The target was subunit 5 of the actin-related protein 2/3 complex from Saprolegniaceae, a complex that nucleates branched actin filaments. Its site consisted of helices and adjoining loops, and the design facing it was a helical minibinder of 64 residues. Every structure and binding effect described here was computed, and none was measured.

Target sequence: MSEEADVRARATRVQQLTMQKKFVEAVAASLENPPVNATSDNIKNANAQTVFAALQACSKADVSNVVQALTPELEDVLMKYLYRGLSIPQNNALLLEWHGHLVTKAGNGCIVRALTDRKLV

Starting binder: SVEVRKMKKILETILSLVENDDEFKELRPYIPEYKETIKLAKTDGKKFLKGFSRFISKLIEGKQ

Predicted complex (target, then binder):
């Protein structure tokens, strides 16, 4: 399956999980198999939008529950998407809320791994 | 603002890690820019937000 087809399939699955109010599953699914090998910014942007939509659908109570459920691998992927989002001066309040919860659980090493790892989301 | 304070704290945390941990030594050439951006938080919030975003973009895109 091409990365473009995989990203579109993930967007559909995440939207369905969000509509079912399965927020842990939705956020986790959005973070799996990120398109790190895509050469197209459009493909990477599409998956980033899927991630941000899942984050935005969560209530404040959901944020803590989701972060506590993430595996270490998905924590590192989420941190990469948070910094991708912070590179654009939009939606900072949402991104900073998730960043705060994630750092509290995963520690500052997660920040540094996200910023120095060469596999870019 | 609350956003500016949180973002400044993020930059200060990154700066401290870059200064003190050799694992992150490739980020050390950016230290003057980190410090300059942090100063903007007190004097010009709009320039700070723009500088923060530009700085994060540089970190993510890596070195060339």
């Amino acid at each position: 399956m091409s990365e473009e087809a995989d990203v579109r399939a993930r967007a559909t699955r995440v939207q369905q999980l969000t509509m079912q109010k399965k927020f842990v599953e939705a956020v986790a699914a959005s973070l799996e198999n990120p398109p790190v090998n895509a050469t197209s910014d459009n493909i990477k942007n599409a998956n980033a939008q899927t991630v941000f939509a899942a984050l935005q659908a969560c209530s404040k109570a959901d944020v803590s529950n989701v972060v506590q459920a993430l595996t270490p691998e998905l924590e590192d992927v989420l941190m990469k998407y948070l910094y991708r989002g912070l590179s654009i001066p939009q939606n900072n309040a949402l991104l900073l809320e998730w960043h705060g919860h994630l750092v509290t659980k995963a520690g500052n090493g997660c920040i540094v791994r996200a910023l120095t790892d060469r596999k870019l989301v | 603002s609350v956003e500016v304070r949180k973002m400044k704290k993020i930059l200060e945390t990154i700066l401290s890690l870059v200064e003190n941990d050799d694992e992150f030594k490739e980020l050390r050439p950016y230290i003057p820019e980190y410090k300059e951006t942090i100063k903007l938080a007190k004097t010009d919030g709009k320039k700070f937000l723009k500088g923060f975003s530009r700085f994060i973009s540089k970190l993510i895109e890596g070195k060339q």

Binder helix 1 lay against target Leu96 and His99, helix 3 covered target Tyr83, Leu86 and Ser87, and the loop after helix 1 reached target Val112. Each candidate was made from, and compared with, the best design so far, called the template.

The first candidate carried M7A in helix 1, where methionine had touched target Asn92 and Leu96. Predicted affinity rose sharply, and this became the template. Ala7 still touched Leu96, while binder Phe52 now reached that leucine too and binder Ser53 gained a hydrogen bond to the backbone of target Ile88. The long methionine had probably kept helix 3 from settling against the target.

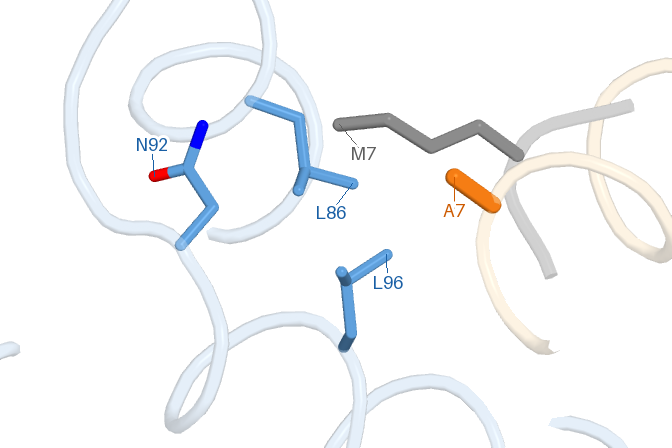
M7A beside target Leu86, Asn92 and Leu96, with the old side chain gray, the new one orange and target residues blue. Each close-up shows one of several predicted models, with close polar atoms joined by dashes; some don't hold up in repeat predictions, and the text doesn't count them.

E3L+E23D changed two glutamates: Glu3 in helix 1 had rested on target Ala93 and Leu96, and Glu23 in the loop on target Thr116. The candidate scored far below the template. It could not be placed reliably on the target, so contacts offered no explanation, and neither edit could be blamed alone.

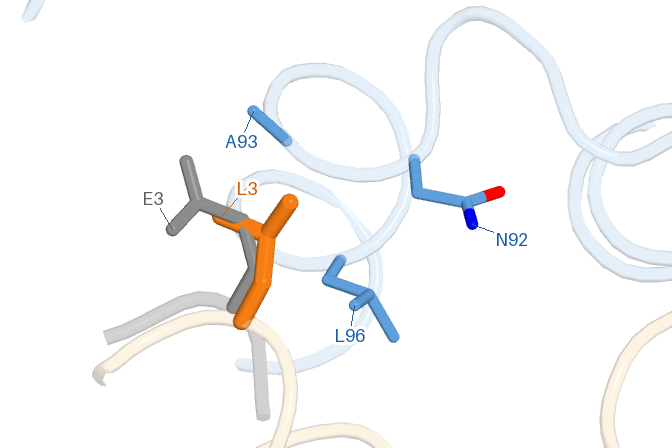
E3L with target Asn92, Ala93 and Leu96.

I10S put serine in place of a helix 1 isoleucine that lay against target His99. Computed binding went down steeply, and the model gave no dependable bound arrangement. A small polar side chain presumably could not supply the nonpolar surface that isoleucine had offered the histidine ring.

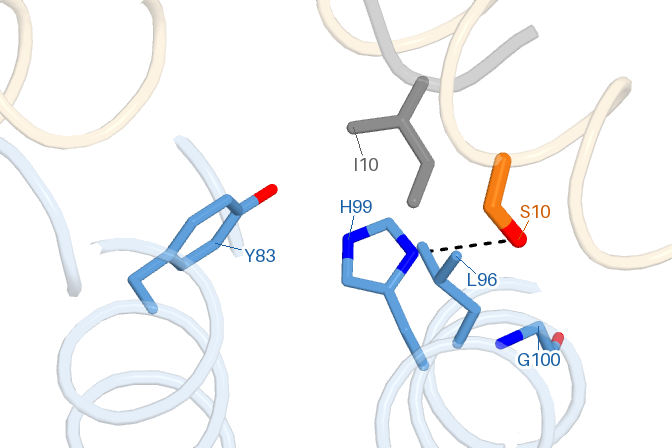
I10S among target Tyr83, Leu96, His99 and Gly100.

In the loop, F24L replaced a phenylalanine that contacted target Val112 and Thr116. The edit was expected to help greatly and was carried forward. Leu24 kept only the Val112 contact, and binder Leu17 gained one with target Asn108. Leucine may have fitted beside the valine more easily than a rigid ring while remaining hydrophobic.

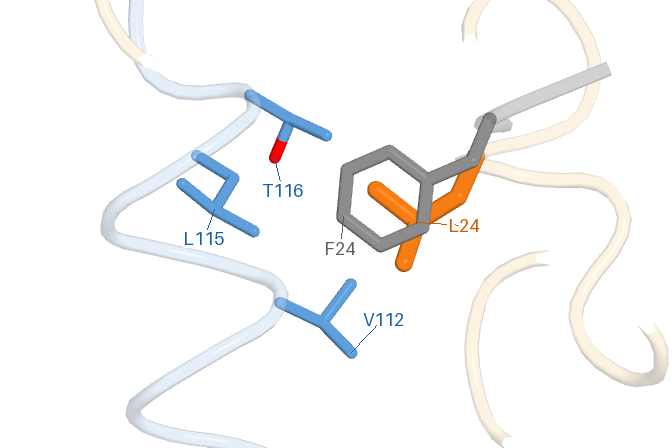
F24L near target Val112, Leu115 and Thr116.

S53N altered a helix 3 serine that hydrogen-bonded to the backbone of target Leu86 and Ile88 and touched Ser87 and Pro89. Predicted affinity hardly moved, and the template stayed. Asparagine preserved the backbone bonds and added a hydrogen bond to target Asn92. An added polar bond may bring little, since both partners must give up water to form it.

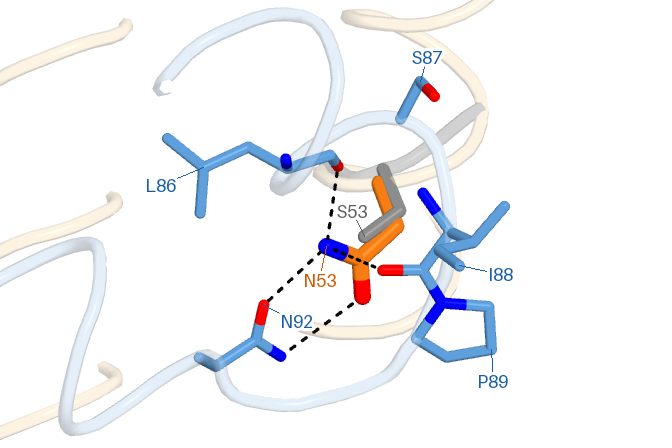
S53N with target Leu86, Ser87, Ile88, Pro89 and Asn92.

A7F+I14M edited helix 1 at Ala7, which sat on target Leu96, and at Ile14, which only grazed target Tyr83 and Ile111. The pair was far inferior by the score and yielded no trustworthy complex. Crowding at position 7 would agree with the first candidate, although the two edits were not separated.

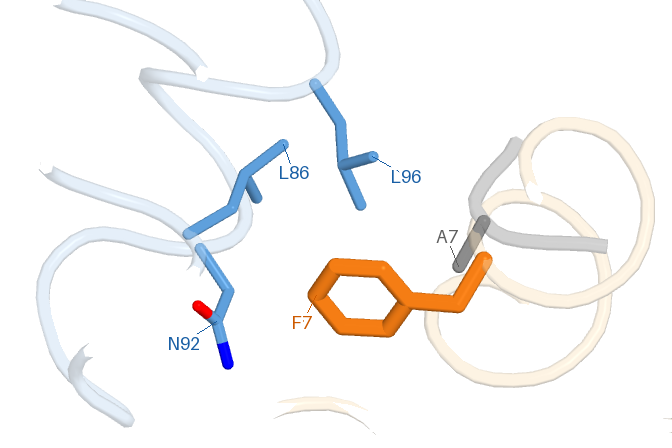
A7F beside target Leu86, Asn92 and Leu96.

F55I+S57K changed helix 3, where Phe55 had no lasting target contact and Ser57 just brushed target Ser87. Computed binding went up, and both edits entered the template. Lys57 now lay against Ser87, while Ile55 still made no consistent contact. The longer lysine may have extended the interface, or isoleucine may have adjusted the binder's own packing, so the credit stayed with the pair.

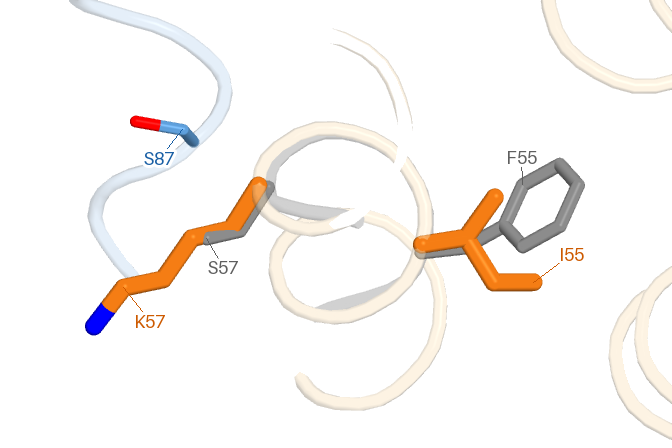
S57K and F55I, shown with target Ser87.

D21W exchanged a loop aspartate, in marginal contact with target Val112, for tryptophan. The candidate scored level with the template and was not kept. Trp21 did settle against Val112, but binder Leu17, Glu23 and Leu24 already touched that valine, perhaps leaving little to gain.

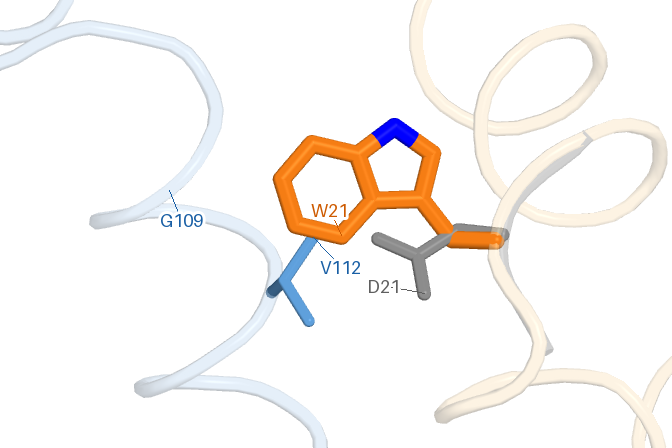
D21W near target Gly109 and Val112.

L17F enlarged a helix 1 leucine that nestled among target Asn108, Ile111 and Val112. Predicted affinity fell a long way. Phe17 lost Ile111, binder Glu23 and Leu24 came off Val112, and binder Phe52 left target Leu96. The ring seems to have shifted the binder, and new contacts with target Ala93 and Leu115 did not compensate.

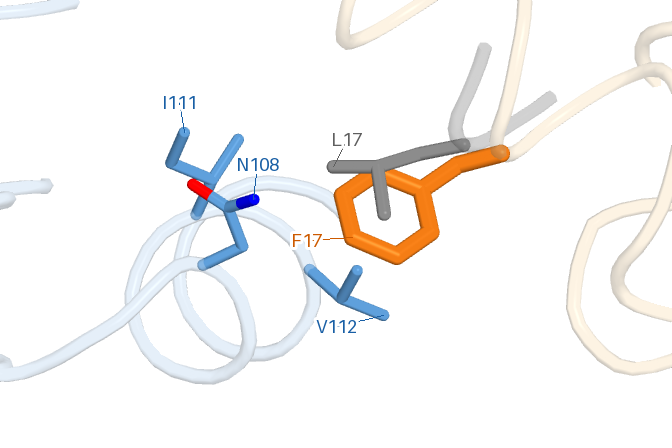
L17F among target Asn108, Ile111 and Val112.

K6Y+L17I changed that same leucine together with Lys6, which lay on target Leu96. The combination was expected to hurt badly. Both new residues kept their predecessors' partners, but binder Glu23 and Leu24 again lost target Val112. Isoleucine branches closer to the backbone than leucine and may have displaced the loop, though the tyrosine could also have been responsible.

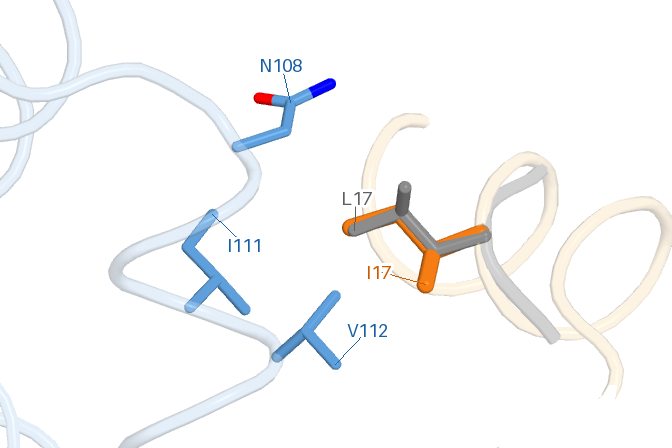
L17I with target Asn108, Ile111 and Val112.

A7M put methionine back where alanine touched target Leu96. Computed binding went down heavily. Met7 regained target Asn92, while binder Phe52 lost Leu96 and binder Glu3 and Ser53 lost hydrogen bonds to the backbone of target Asn92 and Leu86, respectively. This mirrored the first candidate and strengthened the inference that bulk here obstructed neighboring contacts.

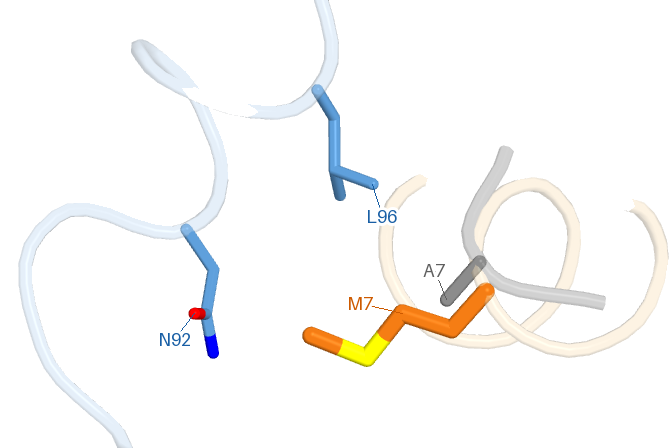
A7M beside target Asn92 and Leu96.

K6R+L24A replaced the lysine on target Leu96 and the loop leucine on target Val112. It scored far below the template. Arg6 kept Leu96 and added target Glu97, but Ala24 scarcely reached Val112, and binder Glu23 lost it. Alanine was plausibly too short, which would make leucine a useful middle size, although the arginine's share was unknown.

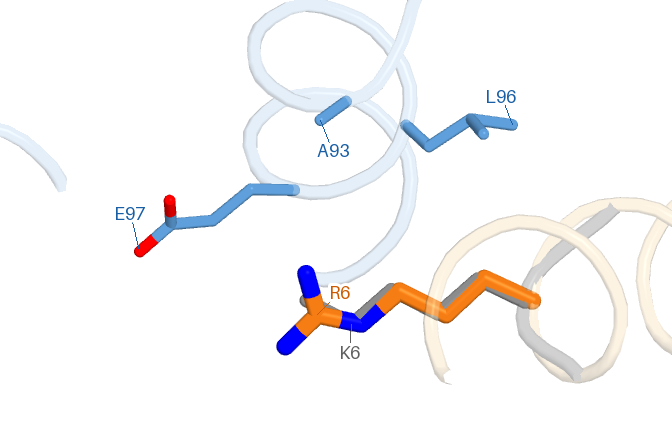
K6R with target Ala93, Leu96 and Glu97.

Near the binder's end, K63D reversed the charge of a lysine that hydrogen-bonded to the backbone of target Ala114 and touched Leu115, Thr116 and Leu120. Predicted affinity was essentially unchanged, and the template kept its lysine. Asp63 held no stable contact with the target, suggesting that the lysine's interactions had contributed little.

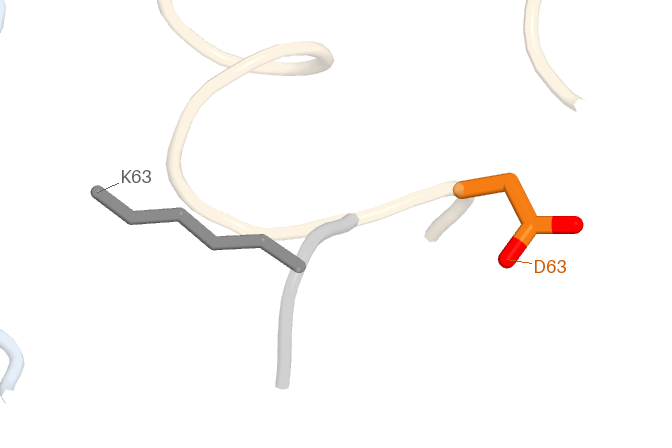
K63D, with the old binder laid onto the new pose and no target residue near enough to draw.

T13I changed a helix 1 threonine that skimmed target Asn108 and Ile111. The candidate was equivalent by the score and was set aside. Ile13 touched the same residues just as lightly, so the added hydrophobic surface probably went unburied.

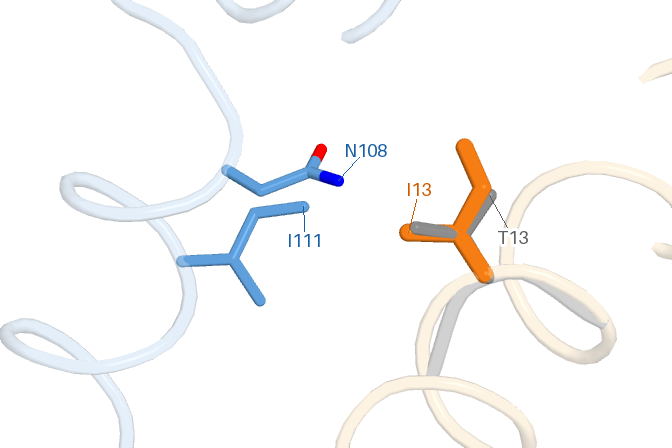
T13I near target Asn108 and Ile111.

Next to it, I14V shortened an isoleucine in light contact with target Tyr83 and Ile111. Computed binding held steady, leaving the template in place. Val14 grazed only Tyr83, and binder Leu59 picked up target Leu115. This loosely engaged position apparently tolerated a small trim.

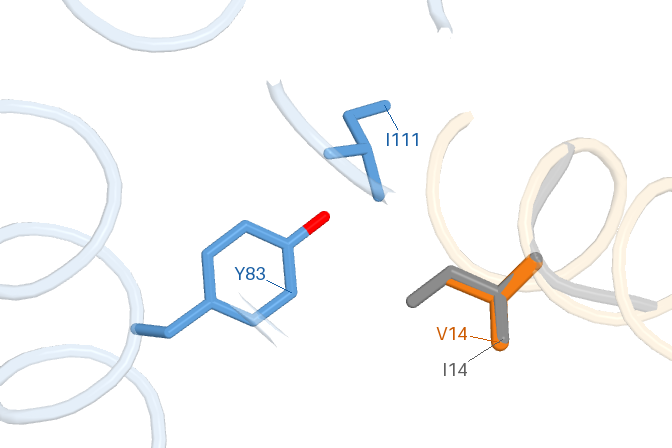
I14V with target Tyr83 and Ile111.

I10Y+I60Y put tyrosines in place of Ile10, on target His99, and Ile60 of helix 3, on target Tyr83. Predicted affinity fell sharply. Tyr10 hydrogen-bonded to Tyr83 and His99, and Tyr60 reached target Arg84 and Leu120 and bonded to the backbone of Val121. However, binder Glu3, Ala7 and Phe52 all lost target Leu96. One or both rings likely levered the binder off that leucine, at a cost the new bonds could not repay.

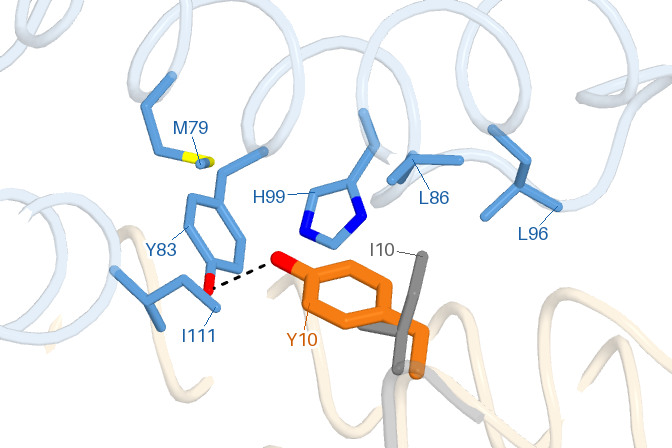
I10Y among target Met79, Tyr83, Leu86, Leu96, His99 and Ile111.

P32E replaced a helix 2 proline that had no regular contact with the target. The edit was expected neither to help nor to hurt and was not adopted. Glu32 also stayed out of the interface, the likely reason it made no difference.

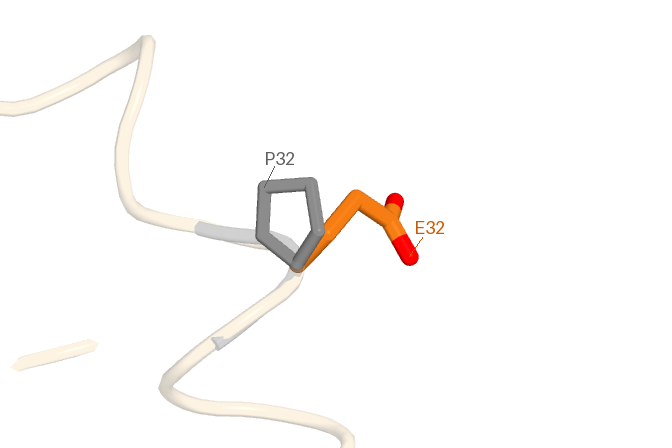
P32E, with no target residue close enough to show.

The best design overall was the template carrying M7A+F24L+F55I+S57K. It scored far above the starting binder, and its interface was predicted with confidence.

Final binder: SVEVRKAKKILETILSLVENDDELKELRPYIPEYKETIKLAKTDGKKFLKGFSRIIKKLIEGKQ

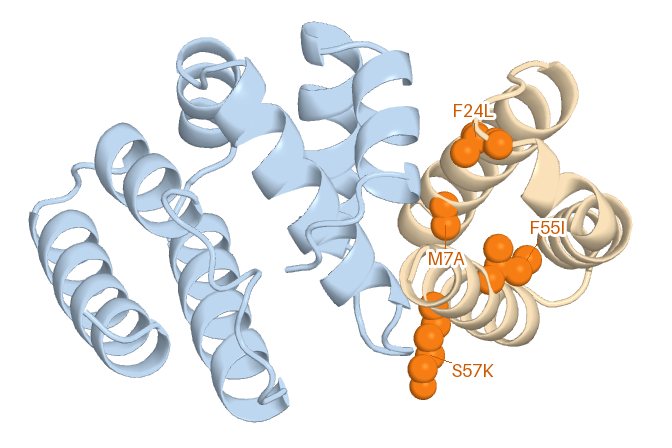
The whole final complex, with the target pale blue, the binder pale orange and side chains that differ from the start as orange spheres.

The predictions favored a close fit around two hydrophobic target residues, Leu96 and Val112. At Leu96 they preferred a small alanine at binder position 7, with Glu3, Lys6 and Phe52 gathered around the same leucine and Ile10 against nearby target His99. At Val112 they preferred medium-sized aliphatic side chains, with leucine at both binder positions 17 and 24. Helix 3 completed the interface: serine or asparagine at position 53 bonded to the target backbone, Ile56 and Ile60 covered target Tyr83, and Lys57, favored as a pair with Ile55, met target Ser87.

The predictions argued against bulk at binder position 7, serine at 10 and phenylalanine at 17 or 24, and less directly, through paired edits, against alanine at 24 and tyrosines at 10 and 60. Positions 13, 14, 21, 32 and 63 accepted the single edits tried without benefit. Extra contacts were not rewarded when they came at the expense of the fit around target Leu96 or Val112.